# Mutating an antibody Fv against a DUF1659 domain-containing protein from Enterococcaceae

Target sequence: MEKIFDSKKSILTFKAVGDDKPRKQTLANLKESATDENILDLGDIFDSLAPKDEPLERLSIVNTHHYDM

Starting Fv, with heavy (H:) and light (L:) chains each numbered sequentially: VH: EVQLVQSGAEVKKPGASVKVSCKASGYDFDKGGIHWVRQAPGQGLEWIGGIRPKYGRTKYRQKFQGRVTMTADTSTSTVYMELSSLRSEDTAVYYCARLFVGLEGDKVHRRFDVWGQGTLVTVSS VL: DVQVTQSPSSLSASVGDRVTITCRSSQSLSANPLLTSLSWYLHKPGKAPQLLIYEVSNRASGVPDRFSGSGSGTDFTLTISSLQPEDFATYYCMQLLGNPATFGQGTKVEIK

Folding the sequences together gives this model.
């Protein structure tokens, strides 16, 4: 019985502006082979696009797998 | 106007180190990155590495790992590239270039859009 | 590491000729579309490289219409529809994968 890869994604969380909830941006459909360095490069890209008062504060990596029973 | 201005030519002996500066102006220094590319005589363009000044995050071509250090001084908007243990093969013109990051519609675009004038580094005994 | 190979290494052409330069990468752009990009640069002796085409097919500001880029996956083409005297130079394709950049070996375009 093998663990089967489903998906890999990253969630970018940006600094909240005023009383608003932090903005999140999901980078979906990452290849299983995407490295942490690749994902940090994506973080740098989207932080460079972000407004100056709303910088990237957190980068999360989410891996999903399953077993066929 | 976006400009990258590099320090002047250097002559070094084998085994020495060189530190080339790249002063940026005309844009938000925290955006994108500064990368270094060289061309040795009779050779093509070779990427050395890059730095994101905002966090000081660096990436180097494997070939240069252990010999190159890139740093940024945000107070002067200047990036430095230091190459140590110089060899004659390191004789080249060294360029800095801005890695621009932009959004056109919903597409992300990246490119080396602005280049420094180049710095000749000569390594000879 | 990504390998980027240009063809041909050099060519001779006359003013007015159509010139085609190809670029092949060992890694597909479609594998990591946000992470990868492909661009073309012109380089003349004694001058800094100049951006021509970014993201496969977009002309940089001030680049004449005679320059066009195309391709997908691992295979890309720079076309100069009618070669001009100022176009004799060395052309490089470059692939970004995140931060690492890899230049092709260059294609020298010379006067016939």

All structures and binding effects described here are computed predictions, not measurements.

## Step 1: L:Ala31 to Val

L:Ala31 to Val brings a probable large impairment in predicted binding relative to the starting design, which remains the template, the best design so far. The CDR-L1 alanine only grazes target Lys31. With valine the complex cannot be modelled reliably, so the contacts offer no explanation.

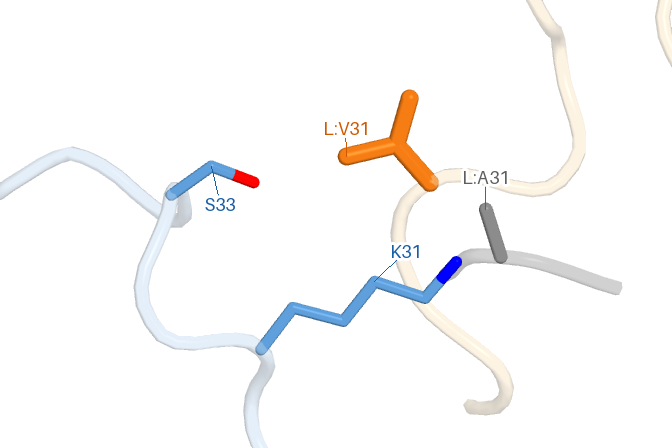
L:Ala31 to Val beside target Lys31 and Ser33, with the old side chain gray, the new one orange and target residues blue. The close-ups each come from a single predicted structure, whose polar contacts are dashed; only those that persist from model to model count as bonds in the text.

## Step 2: L:Ala31 to Trp

The same position is mutated again, L:Ala31 to Trp, and predicted binding is essentially unchanged. Tryptophan lies against target Lys31, Ala34, Asn38, Ile39 and Leu42 and forms a backbone hydrogen bond with Lys31, while L:Pro33 reaches target Asn29. However, H:Gly32 and H:Arg52 lose hydrogen bonds to target Ser48, and H:Arg52 loses its bond to the target Asp44 backbone. Gains and losses may cancel, and the template stays.

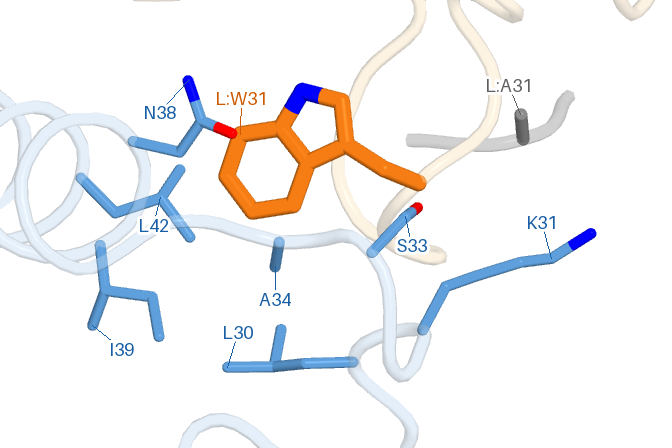
L:Ala31 to Trp with target Lys31, Ala34, Asn38, Ile39 and Leu42.

## Step 3: H:Tyr55 to Asp

Computationally, the binder carrying H:Tyr55 to Asp binds less well than the template. The CDR-H2 tyrosine rests on target Asp47 and hydrogen-bonds to it, whereas aspartate brings a like, probably repulsive, charge close. The binder shifts: H:Lys54 finds new contacts, but H:Lys31 and H:Gly32 lose their hydrogen bonds to target Ser48. Tyrosine is retained.

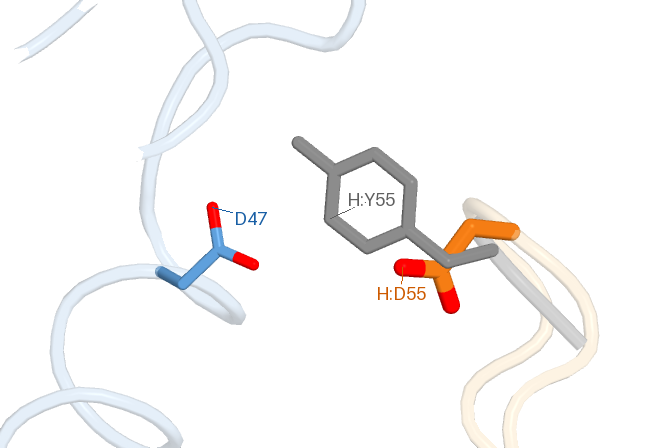
H:Tyr55 to Asp near target Asp47, with the old binder laid onto the new pose.

## Step 4: H:Val108 to Arg

In models of the complex, the H:Val108 to Arg variant binds about as favorably as the template and is not adopted. Valine, in CDR-H3, touches target Phe46 and Leu49. Arginine keeps both and adds target Ile45, suggesting that its aliphatic stem can stand in for valine on this hydrophobic surface.

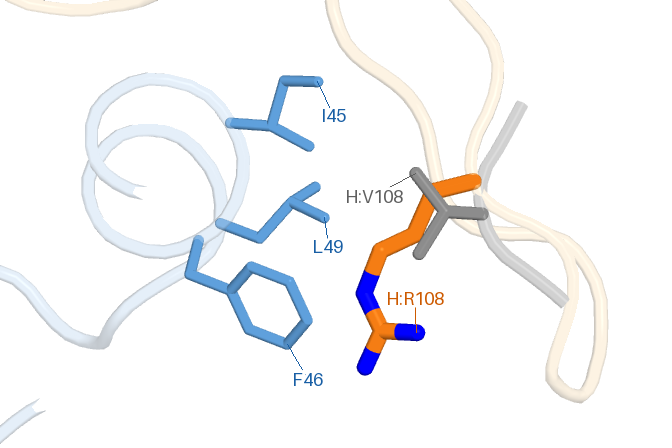
H:Val108 to Arg with target Ile45, Phe46 and Leu49.

## Step 5: H:Arg52 to Glu

For H:Arg52 to Glu, the prediction is a severe impairment. This CDR-H2 arginine forms salt bridges with target Asp44 and Asp47 and hydrogen-bonds to Ser48 and the Asp44 backbone. Glutamate yields no dependable binding arrangement, plausibly because it places negative charge beside those carboxylates, and is discarded.

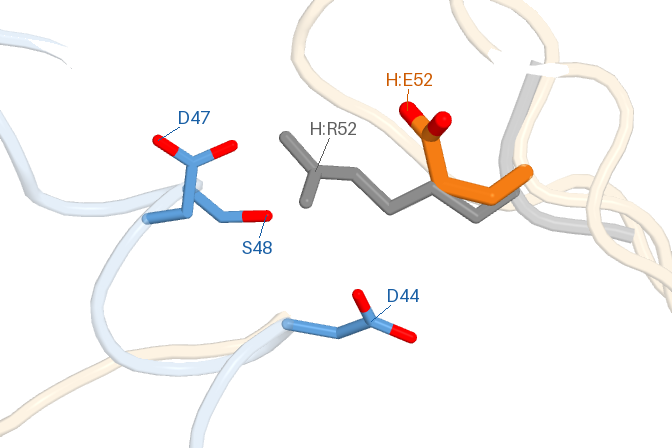
H:Arg52 to Glu laid onto the earlier pose, with target Asp44, Asp47 and Ser48.

## Step 6: L:Gly98 to Ala

CDR-L3 receives L:Gly98 to Ala, and the computed outcome is a decline in binding. Glycine makes only marginal contact with target Asp41, and the variant cannot be placed with confidence. The loop may need glycine's small size or backbone freedom, though no contact shows this. Glycine stays.

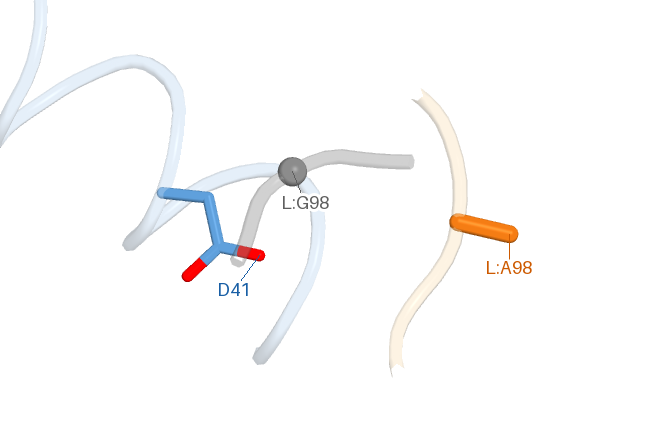
L:Gly98 to Ala laid onto the earlier pose, with target Asp41.

## Step 7: H:Arg52 to Thr and H:Arg110 to Ile

The binder carrying H:Arg52 to Thr and H:Arg110 to Ile is computed to bind far less well than the template and is dropped. No reliable complex emerges. Threonine cannot reproduce the salt bridges to target Asp44 and Asp47, and isoleucine replaces a CDR-H3 arginine that leans on target Ile45. Either mutation, or both, could be responsible.

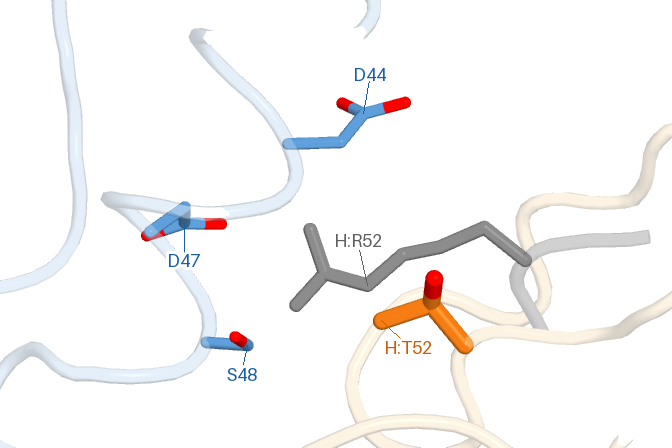
H:Arg52 to Thr with target Asp44, Asp47 and Ser48.

## Step 8: H:Arg111 to Lys

Modelled with the target, the H:Arg111 to Lys variant binds about as well as the template, which is kept. Neither side chain contacts the target consistently and the charge is conserved, which fits the neutral result.

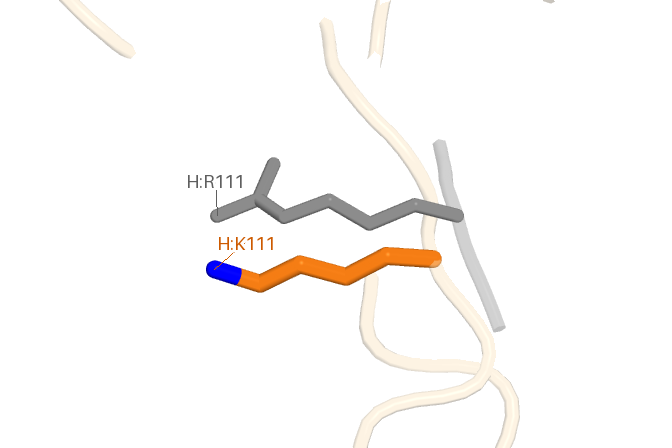
H:Arg111 to Lys, with no target residue near enough to draw.

## Step 9: H:Arg52 to Asn

H:Arg52 to Asn gives a probable impairment in predicted binding and is set aside. Asparagine hydrogen-bonds to target Asp44 but gives up arginine's salt bridges and its contact with target Ser48. Elsewhere, H:Val108 leaves target Leu49 while L:Leu34 gains target Leu42. In this template, the losses apparently outweigh the gain.

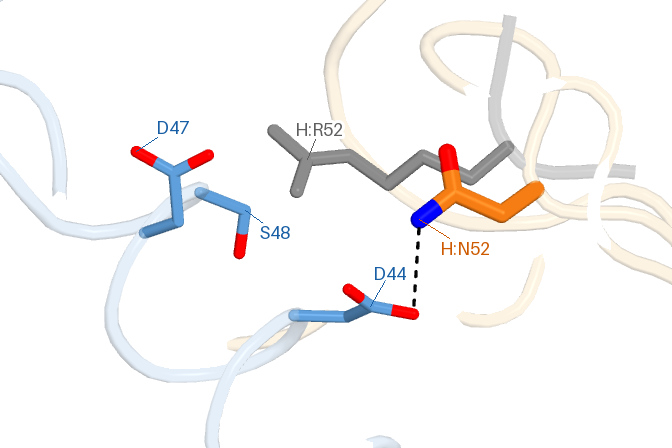
H:Arg52 to Asn with target Asp44, Asp47 and Ser48.

## Step 10: H:Tyr55 to Asn and H:Val101 to Ala

Two mutations are made, H:Tyr55 to Asn and H:Val101 to Ala, with no appreciable change in predicted binding. Asparagine trades tyrosine's contacts with target Asp47 for a hydrogen bond to Asp44. Alanine keeps target Ile45 but no longer reaches Ser48 or Leu49. Both positions may tolerate smaller neutral residues, although one mutation could be masking the other. Neither is carried forward.

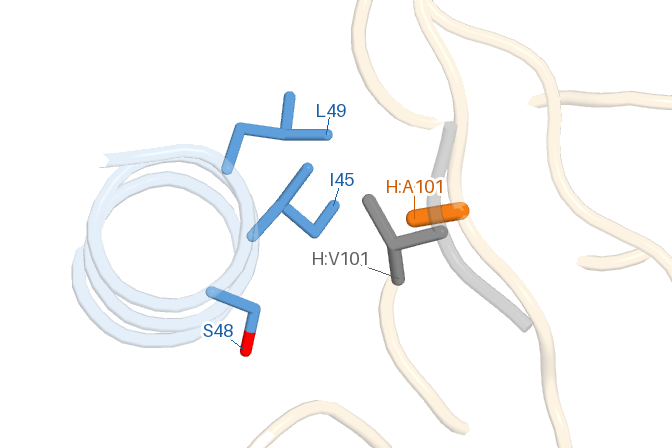
H:Val101 to Ala with target Ile45, Ser48 and Leu49.

## Step 11: L:Thr36 to Ser and L:Leu97 to Phe

Computationally, the binder with L:Thr36 to Ser and L:Leu97 to Phe binds better than the template and replaces it. Leucine only brushes target Asp41, and threonine, serine and phenylalanine make no persistent target contact. The contacts therefore do not explain the gain, and neither mutation can be credited alone.

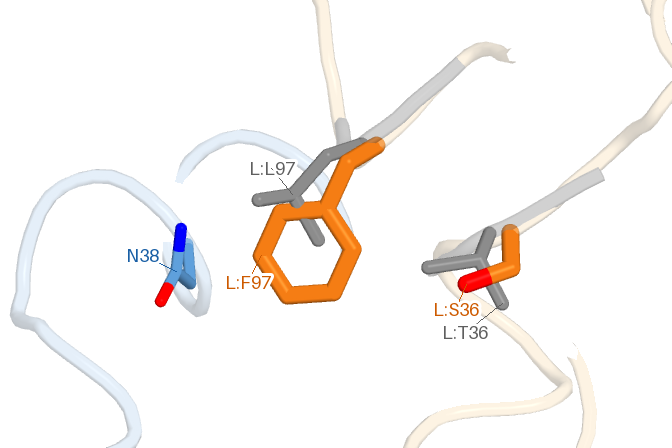
L:Leu97 to Phe and L:Thr36 to Ser with target Asn38.

## Step 12: L:Leu35 to Phe

In the modelled complex, the L:Leu35 to Phe variant binds less favorably than the new template. Leucine, in CDR-L1, sits against target Asn38 and Leu42. Phenylalanine keeps only Leu42, and L:Asn99 loses its backbone hydrogen bond to target Asp41. The rigid ring probably fits this helical surface less well, and leucine is retained.

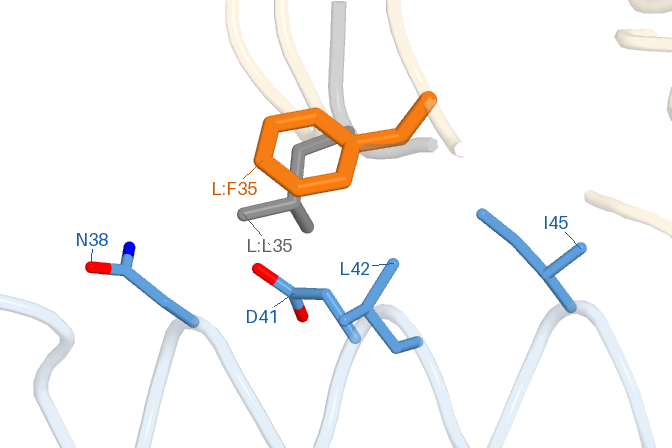
L:Leu35 to Phe with target Asn38, Asp41, Leu42 and Ile45.

## Step 13: L:Pro100 to Lys

L:Pro100 to Lys is a probable improvement in predicted binding and enters the template. Neither residue engages the target steadily, but neighboring L:Asn99 gains a hydrogen bond to target Asp44, and L:Leu34 meets target Leu27. Removing proline may let CDR-L3 adjust, and the added positive charge may suit the acidic surface nearby.

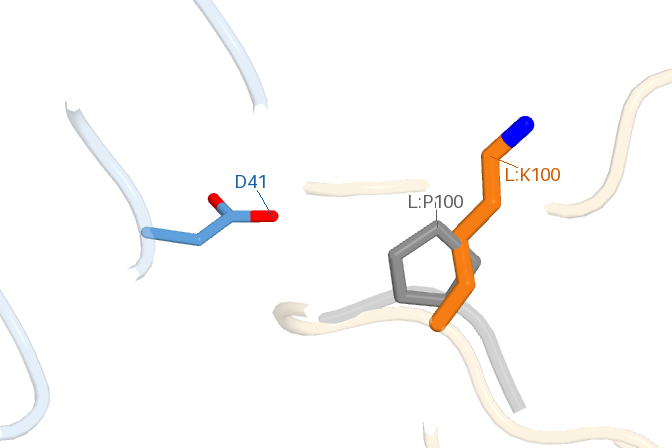
L:Pro100 to Lys with target Asp41.

## Step 14: H:Arg110 to Tyr

The next mutation is H:Arg110 to Tyr, and the predicted outcome is a steep decline in binding. Both side chains touch target Ile45, but H:Arg52 loses its salt bridges to target Asp44 and Asp47, and H:Gly32 its hydrogen bond to target Ser48. Despite new hydrophobic contacts elsewhere, the ring seems to disturb how the heavy chain sits. Arginine stays.

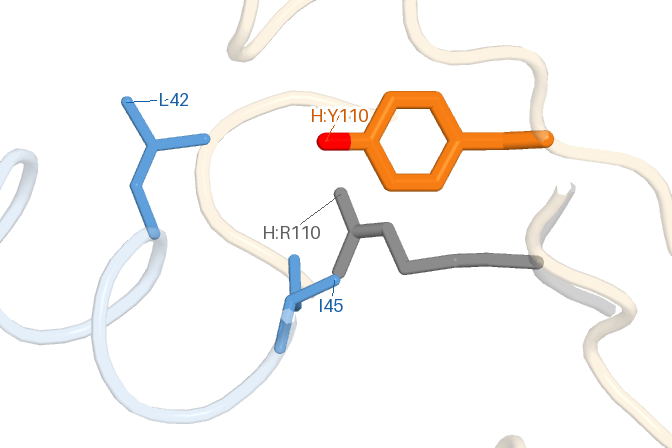
H:Arg110 to Tyr with target Leu42 and Ile45.

## Step 15: L:Phe97 to Val and L:Asn99 to Lys

With L:Phe97 to Val and L:Asn99 to Lys, computed binding compares unfavorably with the template, which stands. Valine, like phenylalanine, hardly reaches the target. Lysine exchanges asparagine's side-chain hydrogen bonds to target Asp41 and Asp44 for a salt bridge with Asp44 and contact with Ile45, while H:Tyr55 loses its hold on target Asp47. The new ion pair apparently fails to repay these losses.

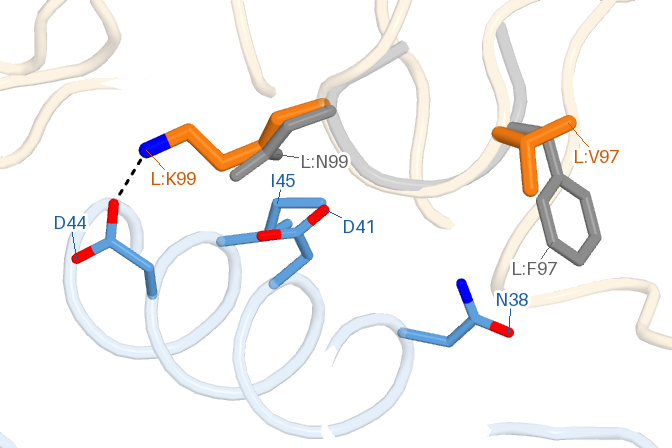
L:Asn99 to Lys and L:Phe97 to Val with target Asn38, Asp41, Asp44 and Ile45.

## Step 16: H:Arg52 to Asn

Modelled in the current background, the H:Arg52 to Asn variant binds about as favorably as the template and is not adopted. Asparagine again forfeits the salt bridges, but now nestles against target Asp44 as well as hydrogen-bonding to it. Arginine in this template also has no contact with target Ser48 to lose. Either difference may explain the contrast with step 9.

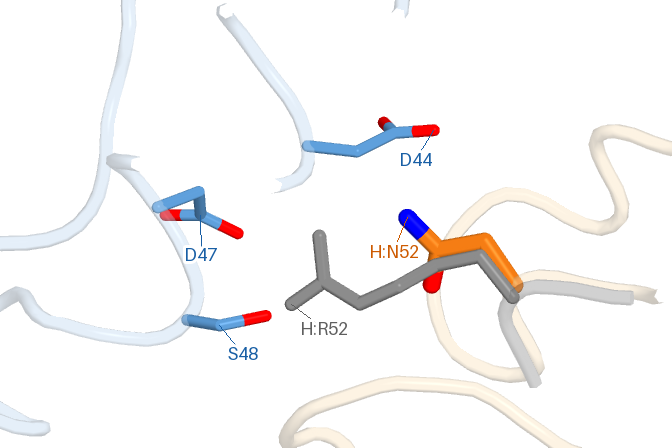
H:Arg52 to Asn beside target Asp44, Asp47 and Ser48.

## Step 17: L:Ala31 to Trp

L:Ala31 to Trp on the current template is a probable improvement in predicted binding and is kept. Where alanine skims target Lys31, tryptophan covers Lys31, Ser33 and Ala34, and L:Leu34 moves from target Leu27 to Leu42 and Phe46. Unlike in step 2, no heavy-chain hydrogen bonds are lost, which may be why the added packing now pays.

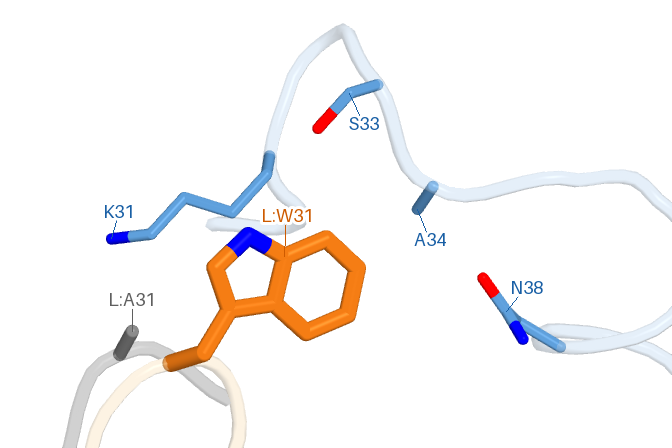
L:Ala31 to Trp with target Lys31, Ser33, Ala34 and Asn38.

## Step 18: L:Phe97 to Asp and L:Asn99 to Lys

L:Phe97 to Asp and L:Asn99 to Lys are introduced together, and predicted binding falls sharply. Phenylalanine's faint contact with target Asn38 disappears. Lysine again pairs with target Asp44, but now even the backbone hydrogen bond to Asp41 is lost. So are the H:Tyr55 hydrogen bond to target Asp47, the H:Arg57 salt bridge to target Glu37 and the H:Val101 contact with target Ile45. Since step 15 also carries the lysine, aspartate near an acidic surface may add to the damage, although the templates differ. The pair is rejected.

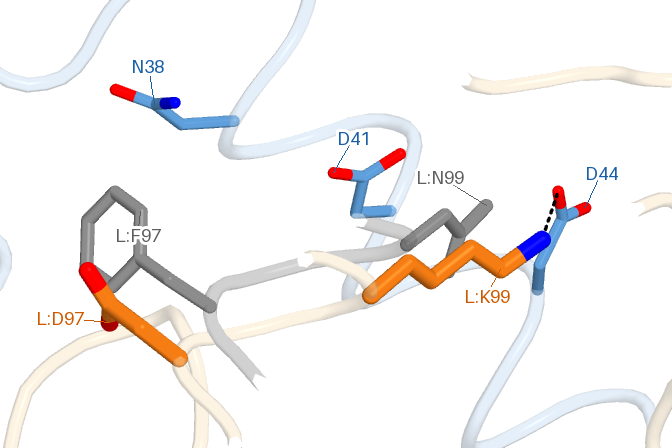
L:Asn99 to Lys and L:Phe97 to Asp with target Asn38, Asp41 and Asp44.

## The resulting design and what the predictions favor

The best design is the template from step 17, combining L:Ala31 to Trp, L:Thr36 to Ser, L:Leu97 to Phe and L:Pro100 to Lys. It is predicted to bind far better than the starting Fv, through a confidently modelled interface.

Its sequence: VH: EVQLVQSGAEVKKPGASVKVSCKASGYDFDKGGIHWVRQAPGQGLEWIGGIRPKYGRTKYRQKFQGRVTMTADTSTSTVYMELSSLRSEDTAVYYCARLFVGLEGDKVHRRFDVWGQGTLVTVSS VL: DVQVTQSPSSLSASVGDRVTITCRSSQSLSWNPLLSSLSWYLHKPGKAPQLLIYEVSNRASGVPDRFSGSGSGTDFTLTISSLQPEDFATYYCMQLFGNKATFGQGTKVEIK

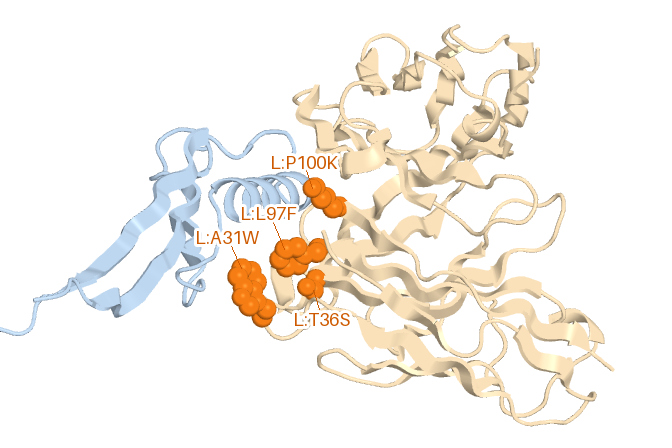
The final complex, with the target pale blue, the binder pale orange and side chains that differ from the start as orange spheres.

The predictions favor positive charges and hydrogen-bond donors facing the target's acidic helix at Glu37, Asp41, Asp44 and Asp47. H:Arg52, H:Lys54, H:Arg57 and H:Lys59 supply the charge, and H:Tyr55 and L:Asn99 the neutral donors. Further along, H:Lys31 and H:Gly32 hydrogen-bond to target Ser48, while H:Asp28 and H:Asp30 pair with target Lys52.

The target's hydrophobic Leu42, Ile45, Phe46 and Leu49 are met by aliphatic groups from H:Val101, H:Leu103, H:Val108, L:Leu34, L:Leu35 and presumably the stem of H:Arg110. The predicted gains come from the light chain, at the margins of this interface: L:Ser36 with L:Phe97, then L:Lys100 and, in that background, the broad ring of L:Trp31.

The models disfavor acidic replacements for H:Arg52 or H:Tyr55, the aromatic replacements tried for L:Leu35 and H:Arg110, valine for L:Ala31 and alanine for L:Gly98. They also disfavor lysine for L:Asn99 when valine or aspartate replaces L:Phe97. Because the same mutation can fare differently as the template changes, each preference is safest in the background where it is computed.